Interviewer: The target is acylphosphatase: MVAYRVFLSGIVQGVGFRAYTKTLAESYGLDGWVRNMPDGRVEVFVQGDKDTVWDFFKKLSEGPPLSKVELMEIRKEVIRDEERGFSVRY

The starting nanobody, numbered sequentially along its chain, is: QVQLQESGGGLVQTGGSLRLSCKASGRLSGNFYVAWSRQAPGKQREFVASIRENDDTEYYSGSVKGRFTVSRDNAKETVYLQMNDLKPEDSAVYYCAAAKAGGKAFTVDHYKYWGRGTQVTVSS

Backbone model:
């Protein structure tokens, strides 16, 4: 079990990125959330199996059509037992 | 004064892997970034990945699309770049660089200390 907070920069808002992230995380069975940041970035919290989370990062960096991920920041986090399922936050 | 020395470059086939090492000697005071950049012939040097010393926060260019991983071994004062699923467009001289944290981790202009580089060549 690992947990990360991820920040994505580039063309990542207004292109369906949050819906893409939620669908992707659910297909991997990962827990967490995704939100748009006021500065134009997308922020993700994700936790789960280490290998599964890193496969998720690879797909996350591809993004949905019309997106362009230019930078990905990956920060270690503490596992949060209360985080279940994967949601969009505001 | 900080000196940086890269190693681990070489010739590899498409789809292969390499692990680059950057050994830092000397001392950076405070919190710092150690970064990898690369420069292909006829192109500008571009940011690849970096790691922040105090919490191991990792930064990646979108151009490496989850194929590369940066890591650090404090005991050996060494930063690694694991490069997987290599493509011919990854062929370049790879440089290690360092800077004080507090600016942008992903801008090559922020980095003050640079190594001499190590060649990576990916054959098709």
């Amino acid at each position: 079990m690992v947990a990360y907070r991820v920040f994505l920069s580039g063309i990542v808002q207004g292109v369906g990125f949050r819906a893409y992230t939620k669908t992707l995380a659910e297909s991997y069975g990962l827990d967490g959330w995704v939100r748009n940041m006021p500065d134009g970035r997308v922020e993700v919290f994700v936790q789960g199996d280490k290998d599964t989370v890193w496969d998720f990062f690879k797909k996350l960096s591809e993004g949905p059509p019309l997106s362009k991920v230019e930078l990905m920041e990956i920060r270690k986090e503490v596992i949060r037992d209360e985080e279940r399922g994967f949601s969009v936050r505001y | 004064q900080v000196q940086l020395q890269e190693s681990g470059g070489g010739l590899v086939q498409t789809g292969g892997s390499l692990r680059l090492s950057c050994k830092a000697s000397g001392r950076l005071s405070g919190n710092f970034y150690v970064a990898w950049s690369r420069q292909a012939p006829g192109k500008q040097r571009e940011f690849v990945a970096s790691i922040r010393e105090n919490d191991d926060t990792e930064y990646y260019s979108g151009s490496v699309k989850g194929r590369f991983t940066v890591s650090r071994d404090n005991a050996k004062e060494t930063v690694y770049l694991q490069m997987n699923d290599l493509k011919p467009e990854d062929s370049a001289v790879y440089y290690c660089a360092a800077a004080k944290a507090g600016g942008k981790a992903f801008t090559v202009d922020h980095y003050k200390y640079w190594g001499r580089g190590t060649q990576v060549t990916v054959s098709s």

Designer: Every structure and change in binding here is predicted, not measured.

Interviewer: Are S29D and T107I together expected to increase the binder's affinity for the target?

Designer: Yes, an increase is expected, and this variant becomes the parent sequence. Neither position 29 in CDR1 nor 107 in CDR3 touches the target consistently, before or after, so the contacts don't explain the gain, and neither substitution can take sole credit.

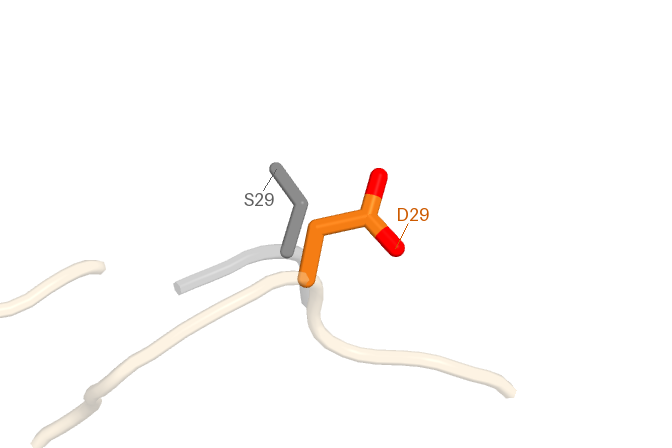
S29D, with no target residue near enough to draw; close-ups show old side chains in gray, new ones in orange and target residues in blue. Only one of the repeated predictions is pictured each time, with dashes for its possible hydrogen bonds; the text counts only contacts that most of the models share.

Interviewer: Is T57S with E58D, both in CDR2, a predicted gain or loss for binding?

Designer: Seemingly a large loss. In the parent sequence, T57 rests against the target's E73 and R75, while E58 forms a backbone-to-backbone hydrogen bond with target I74. The variant cannot be placed reliably on the target, and either substitution could be responsible.

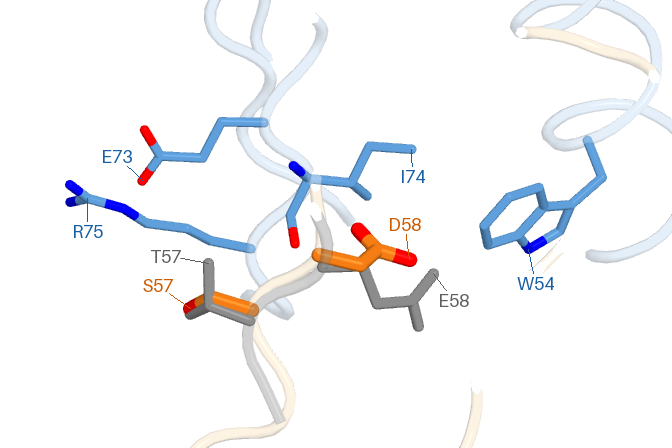
T57S and E58D laid onto the parent sequence's pose, beside target W54, E73, I74 and R75.

Interviewer: Does T57S alone render the binder less effective in the predictions?

Designer: Yes, far less effective. Serine only grazes target I74 and R75, whereas threonine sits against E73 and R75. Threonine's extra methyl group probably supplies packing, and its branching may steady the extended backbone.

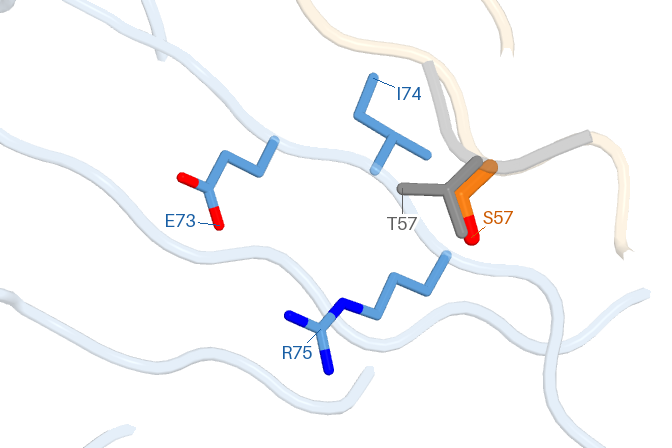
T57S beside target E73, I74 and R75.

Interviewer: Are D56E and Y59D, in CDR2, expected to increase affinity?

Designer: No; a large decrease is expected. The binder loses D56's salt bridge to target K76 and Y59's packing against target E73. Its pose shifts, and neither new residue finds a lasting contact. Aspartate at 59 may be repelled by E73, though this pair doesn't isolate that effect.

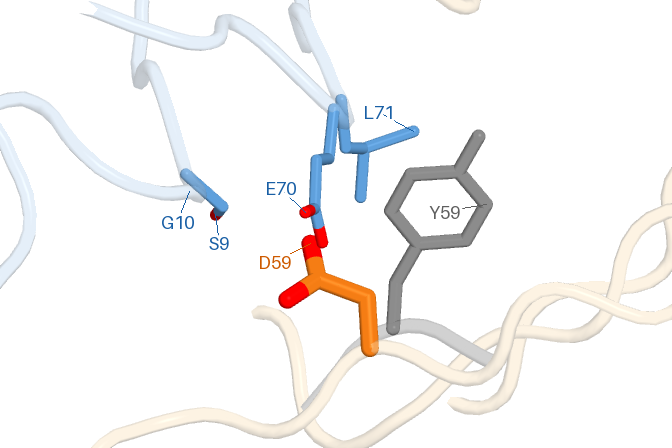
Y59D, with the old binder laid onto the new pose, near target S9, G10, E70 and L71.

Interviewer: Is Y59Q with F106W, in CDR3, a modelled gain or loss?

Designer: Seemingly a loss. Q59 keeps the contact with target E73 and adds a hydrogen bond to it, and W106 lies against target L71 as phenylalanine does. Elsewhere, binder G66 loses its backbone hydrogen bond to target S61. A new hydrogen bond evidently need not improve the whole interface.

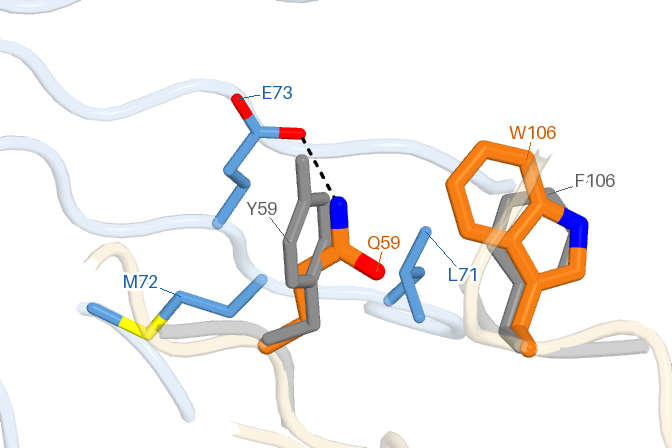
Y59Q and F106W beside target L71, M72 and E73.

Interviewer: Do Y59K and F106Y make the binder less effective, as computed?

Designer: Yes, less effective. Position 59 still meets target E73, and 106 still meets target L71. Lysine offers a charge opposite to E73's, but no salt bridge appears. Losing the ring at 59 may be the cost, although F106Y could contribute.

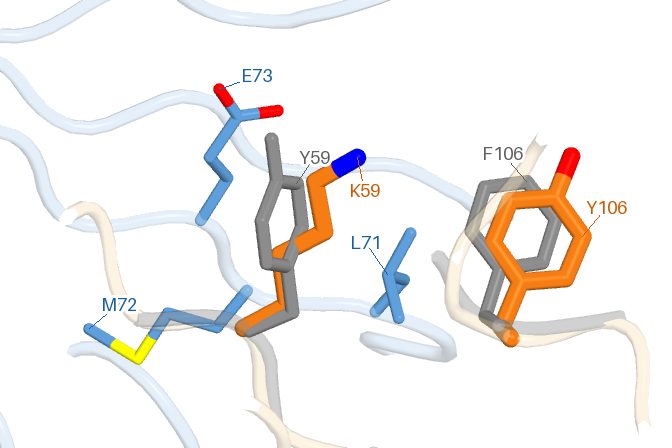
Y59K and F106Y beside target L71, M72 and E73.

Interviewer: Is D56P with F106Y expected to raise affinity?

Designer: No; a decrease is expected. Proline has no charge to sustain the salt bridge with target K76, which is a plausible cause, though not an isolated one. Y106 keeps the contact with target L71, and binder T69 gains one with target W54 without rescuing the variant.

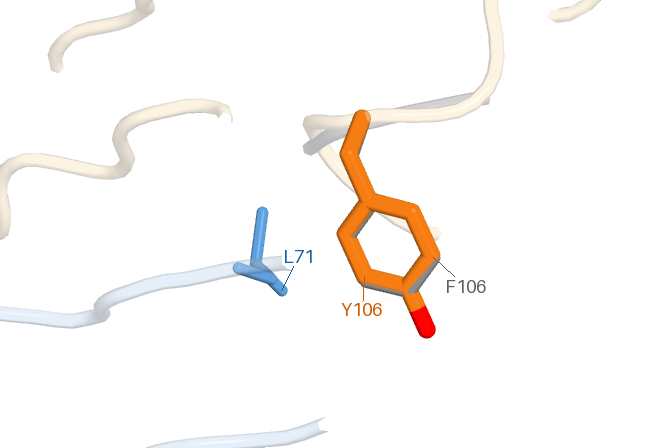
F106Y beside target L71.

Interviewer: Is Y59D by itself a predicted gain or loss?

Designer: Seemingly a large loss, with no dependable bound arrangement. The tyrosine lying against target E73 gives way to a short acid, which probably both removes packing and brings negative charges together. This substitution is damaging even without D56E.

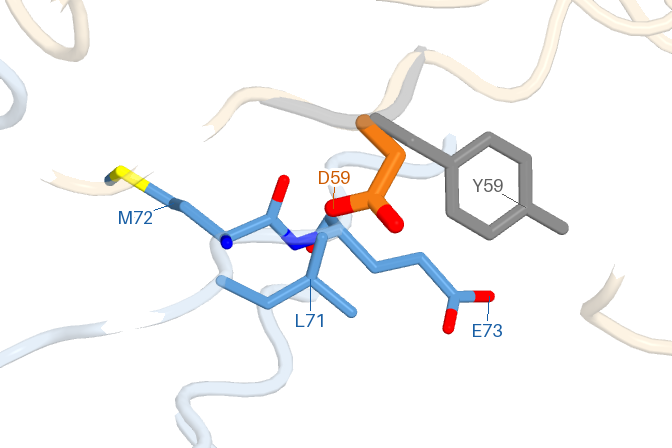
Y59D laid onto the parent sequence's pose, beside target L71, M72 and E73.

Interviewer: Does Y59R weaken the modelled binding?

Designer: Yes, it comes out weaker. Arginine keeps the packing against target E73 and forms a salt bridge with it, and binder R52 no longer sits close to the similarly charged target R75. Both changes look favorable, so I infer that tyrosine's flat ring matters more here than charge pairing.

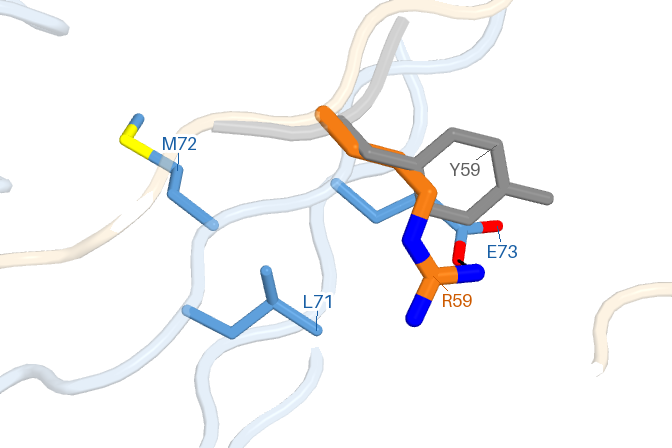
Y59R beside target L71, M72 and E73.

Interviewer: Is E58M, in CDR2, expected to increase affinity?

Designer: Yes, an increase is expected, and E58M joins the parent sequence. Glutamate offers only its backbone hydrogen bond to target I74. Methionine preserves that bond and settles its side chain against target W54 and I74, while binder T69 also meets W54. A flexible, nonpolar side chain probably suits this hydrophobic patch better than a charged one.

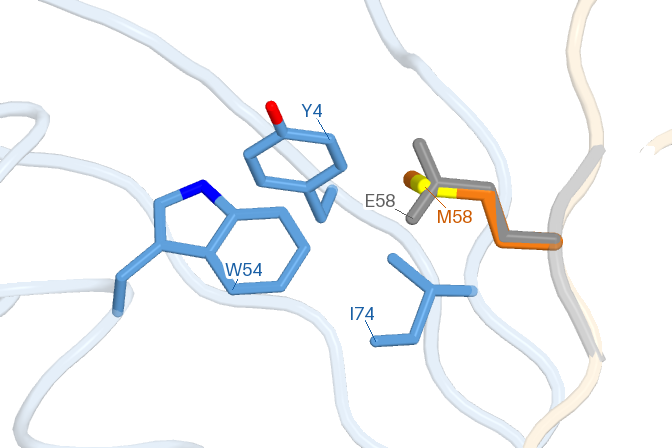
E58M beside target Y4, W54 and I74.

Interviewer: Is Y59H with F106M a computed gain or loss?

Designer: Seemingly neither; a wash, so the parent sequence stays. Histidine retains the packing against target E73, hydrogen-bonds to it and also reaches target L71. M106 takes over phenylalanine's contact with L71. This fits a preference for a ring at 59, though the two substitutions could offset each other.

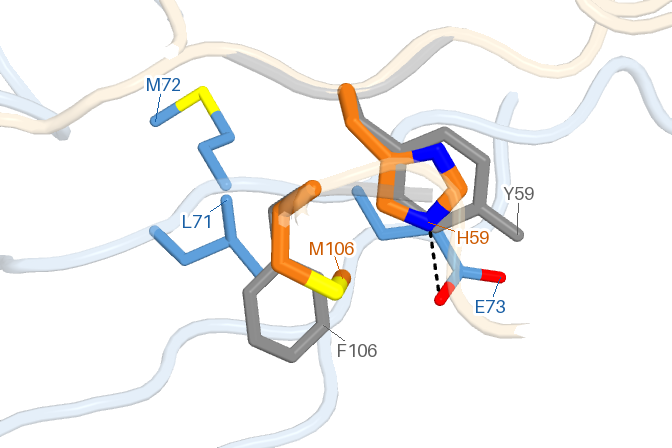
Y59H and F106M beside target L71, M72 and E73.

Interviewer: Does F106D render the binder less effective in the predictions?

Designer: No, more effective, and it is carried forward. Aspartate touches target L71, as phenylalanine does, and gains no new partner. An acid is an unusual match for leucine, and the contacts leave this improvement unexplained.

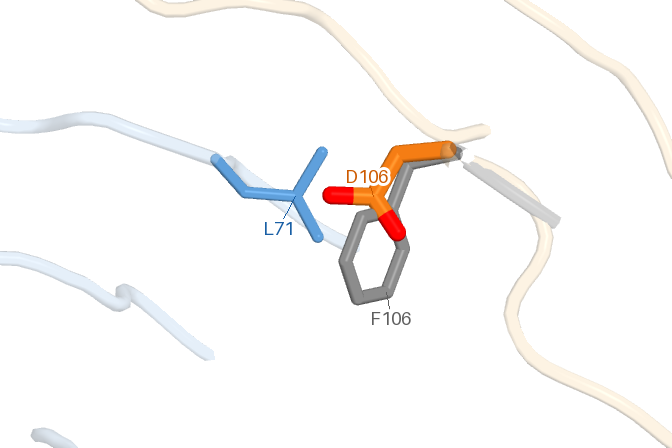
F106D beside target L71.

Interviewer: Is Y59I expected to strengthen binding?

Designer: No; weaker binding is expected. Isoleucine still lies against target E73, and the close approach of binder R52 to target R75 disappears. Hydrophobic bulk alone seems insufficient, perhaps because a branched chain cannot reproduce a ring's flat face.

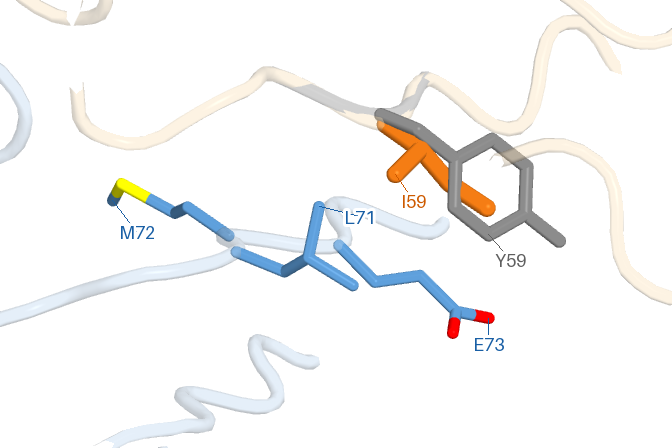
Y59I beside target L71, M72 and E73.

Interviewer: Is K100R, in CDR3, a predicted gain or loss?

Designer: Seemingly neither, and it isn't kept. The positive charge is conserved, and neither side chain has a persistent contact with the target.

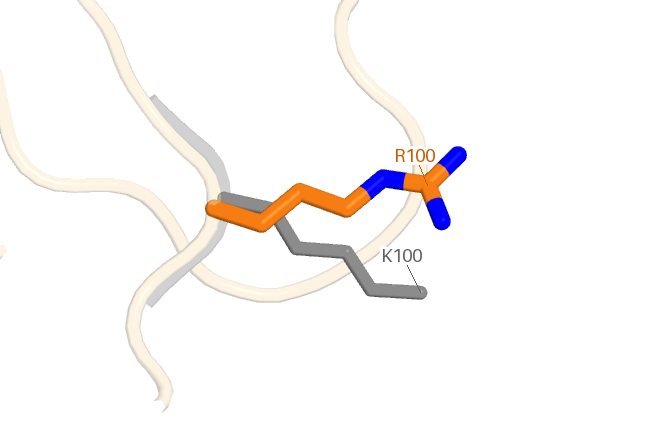
K100R, with no target residue near enough to draw.

Interviewer: Do D56E and D106Q make the binder less effective, as modelled?

Designer: No; about equally effective, so the parent sequence stands. E56 maintains the salt bridge to target K76, and Q106 the contact with target L71. In this combination, the longer acid appears acceptable at 56, and a negative charge seems unnecessary at 106.

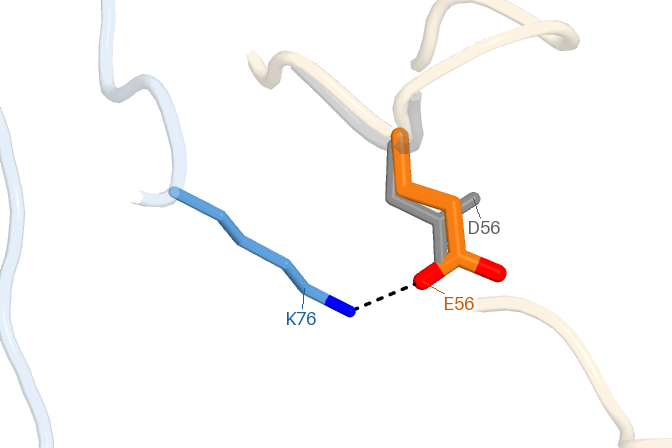
D56E beside target K76.

Interviewer: Is Y59F expected to increase affinity?

Designer: No; essentially no change is expected, and tyrosine stays. Phenylalanine rests against target E73 in the same way. Since only the hydroxyl is removed, this is the cleanest sign that the ring is what counts.

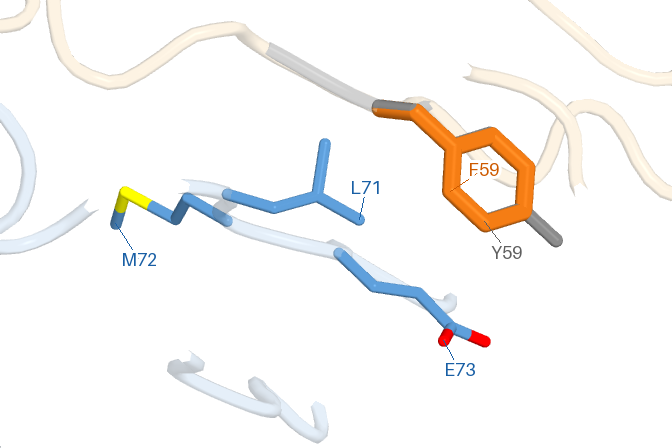
Y59F beside target L71, M72 and E73.

Interviewer: Is T57G with Y59H a computed gain or loss?

Designer: Seemingly a loss. Glycine gives up threonine's packing against target E73 and R75 and merely brushes I74, while H59 keeps contact with target E73 and adds L71. Given the T57S result, I suspect the glycine, but this pair doesn't separate the two.

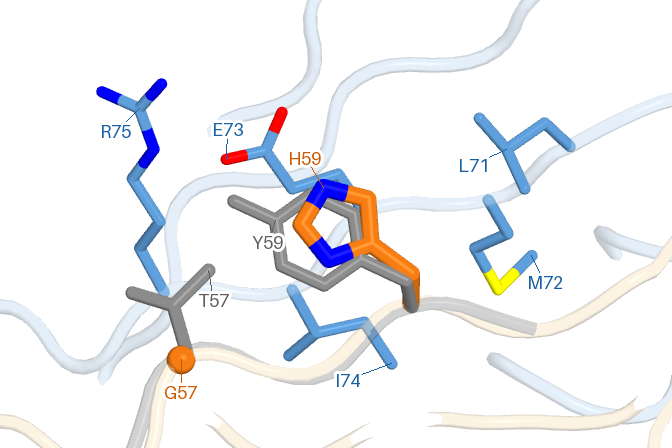
Y59H and T57G beside target L71, M72, E73, I74 and R75.

Interviewer: Which design comes out best overall?

Designer: The one carrying S29D, E58M, F106D and T107I. It is predicted to bind far better than the starting nanobody, with a confidently modelled interface: QVQLQESGGGLVQTGGSLRLSCKASGRLDGNFYVAWSRQAPGKQREFVASIRENDDTMYYSGSVKGRFTVSRDNAKETVYLQMNDLKPEDSAVYYCAAAKAGGKADIVDHYKYWGRGTQVTVSS

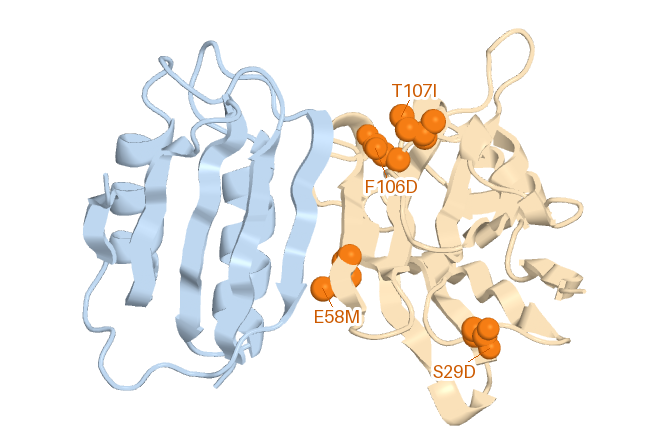
The final complex, with the target pale blue, the binder pale orange and the side chains that differ from the start as orange spheres.

Interviewer: What does this target want from a binder?

Designer: The predictions favor CDR2 and the adjoining framework lying along the target's strand from E70 to K76. Binder M58, Y60 and G62 make backbone hydrogen bonds to target I74, M72 and E70, respectively. Around them, binder F47 rests on target L71, Y60 on I74, and binder G66 hydrogen-bonds to target S61.

For the binder's side chains, they favor an acid at 56 facing target K76, threonine at 57 against E73 and R75, nonpolar methionine at 58 over W54 and I74, and an aromatic ring at 59 against E73. Position 106 touches target L71 but needs no ring, with aspartate preferred to phenylalanine. S29D and T107I help as a pair, for reasons the contacts don't reveal.

The predictions argue against trimming T57, probably against removing the charge at 56, and against replacing the ring at 59 with a branched or charged side chain, above all aspartate.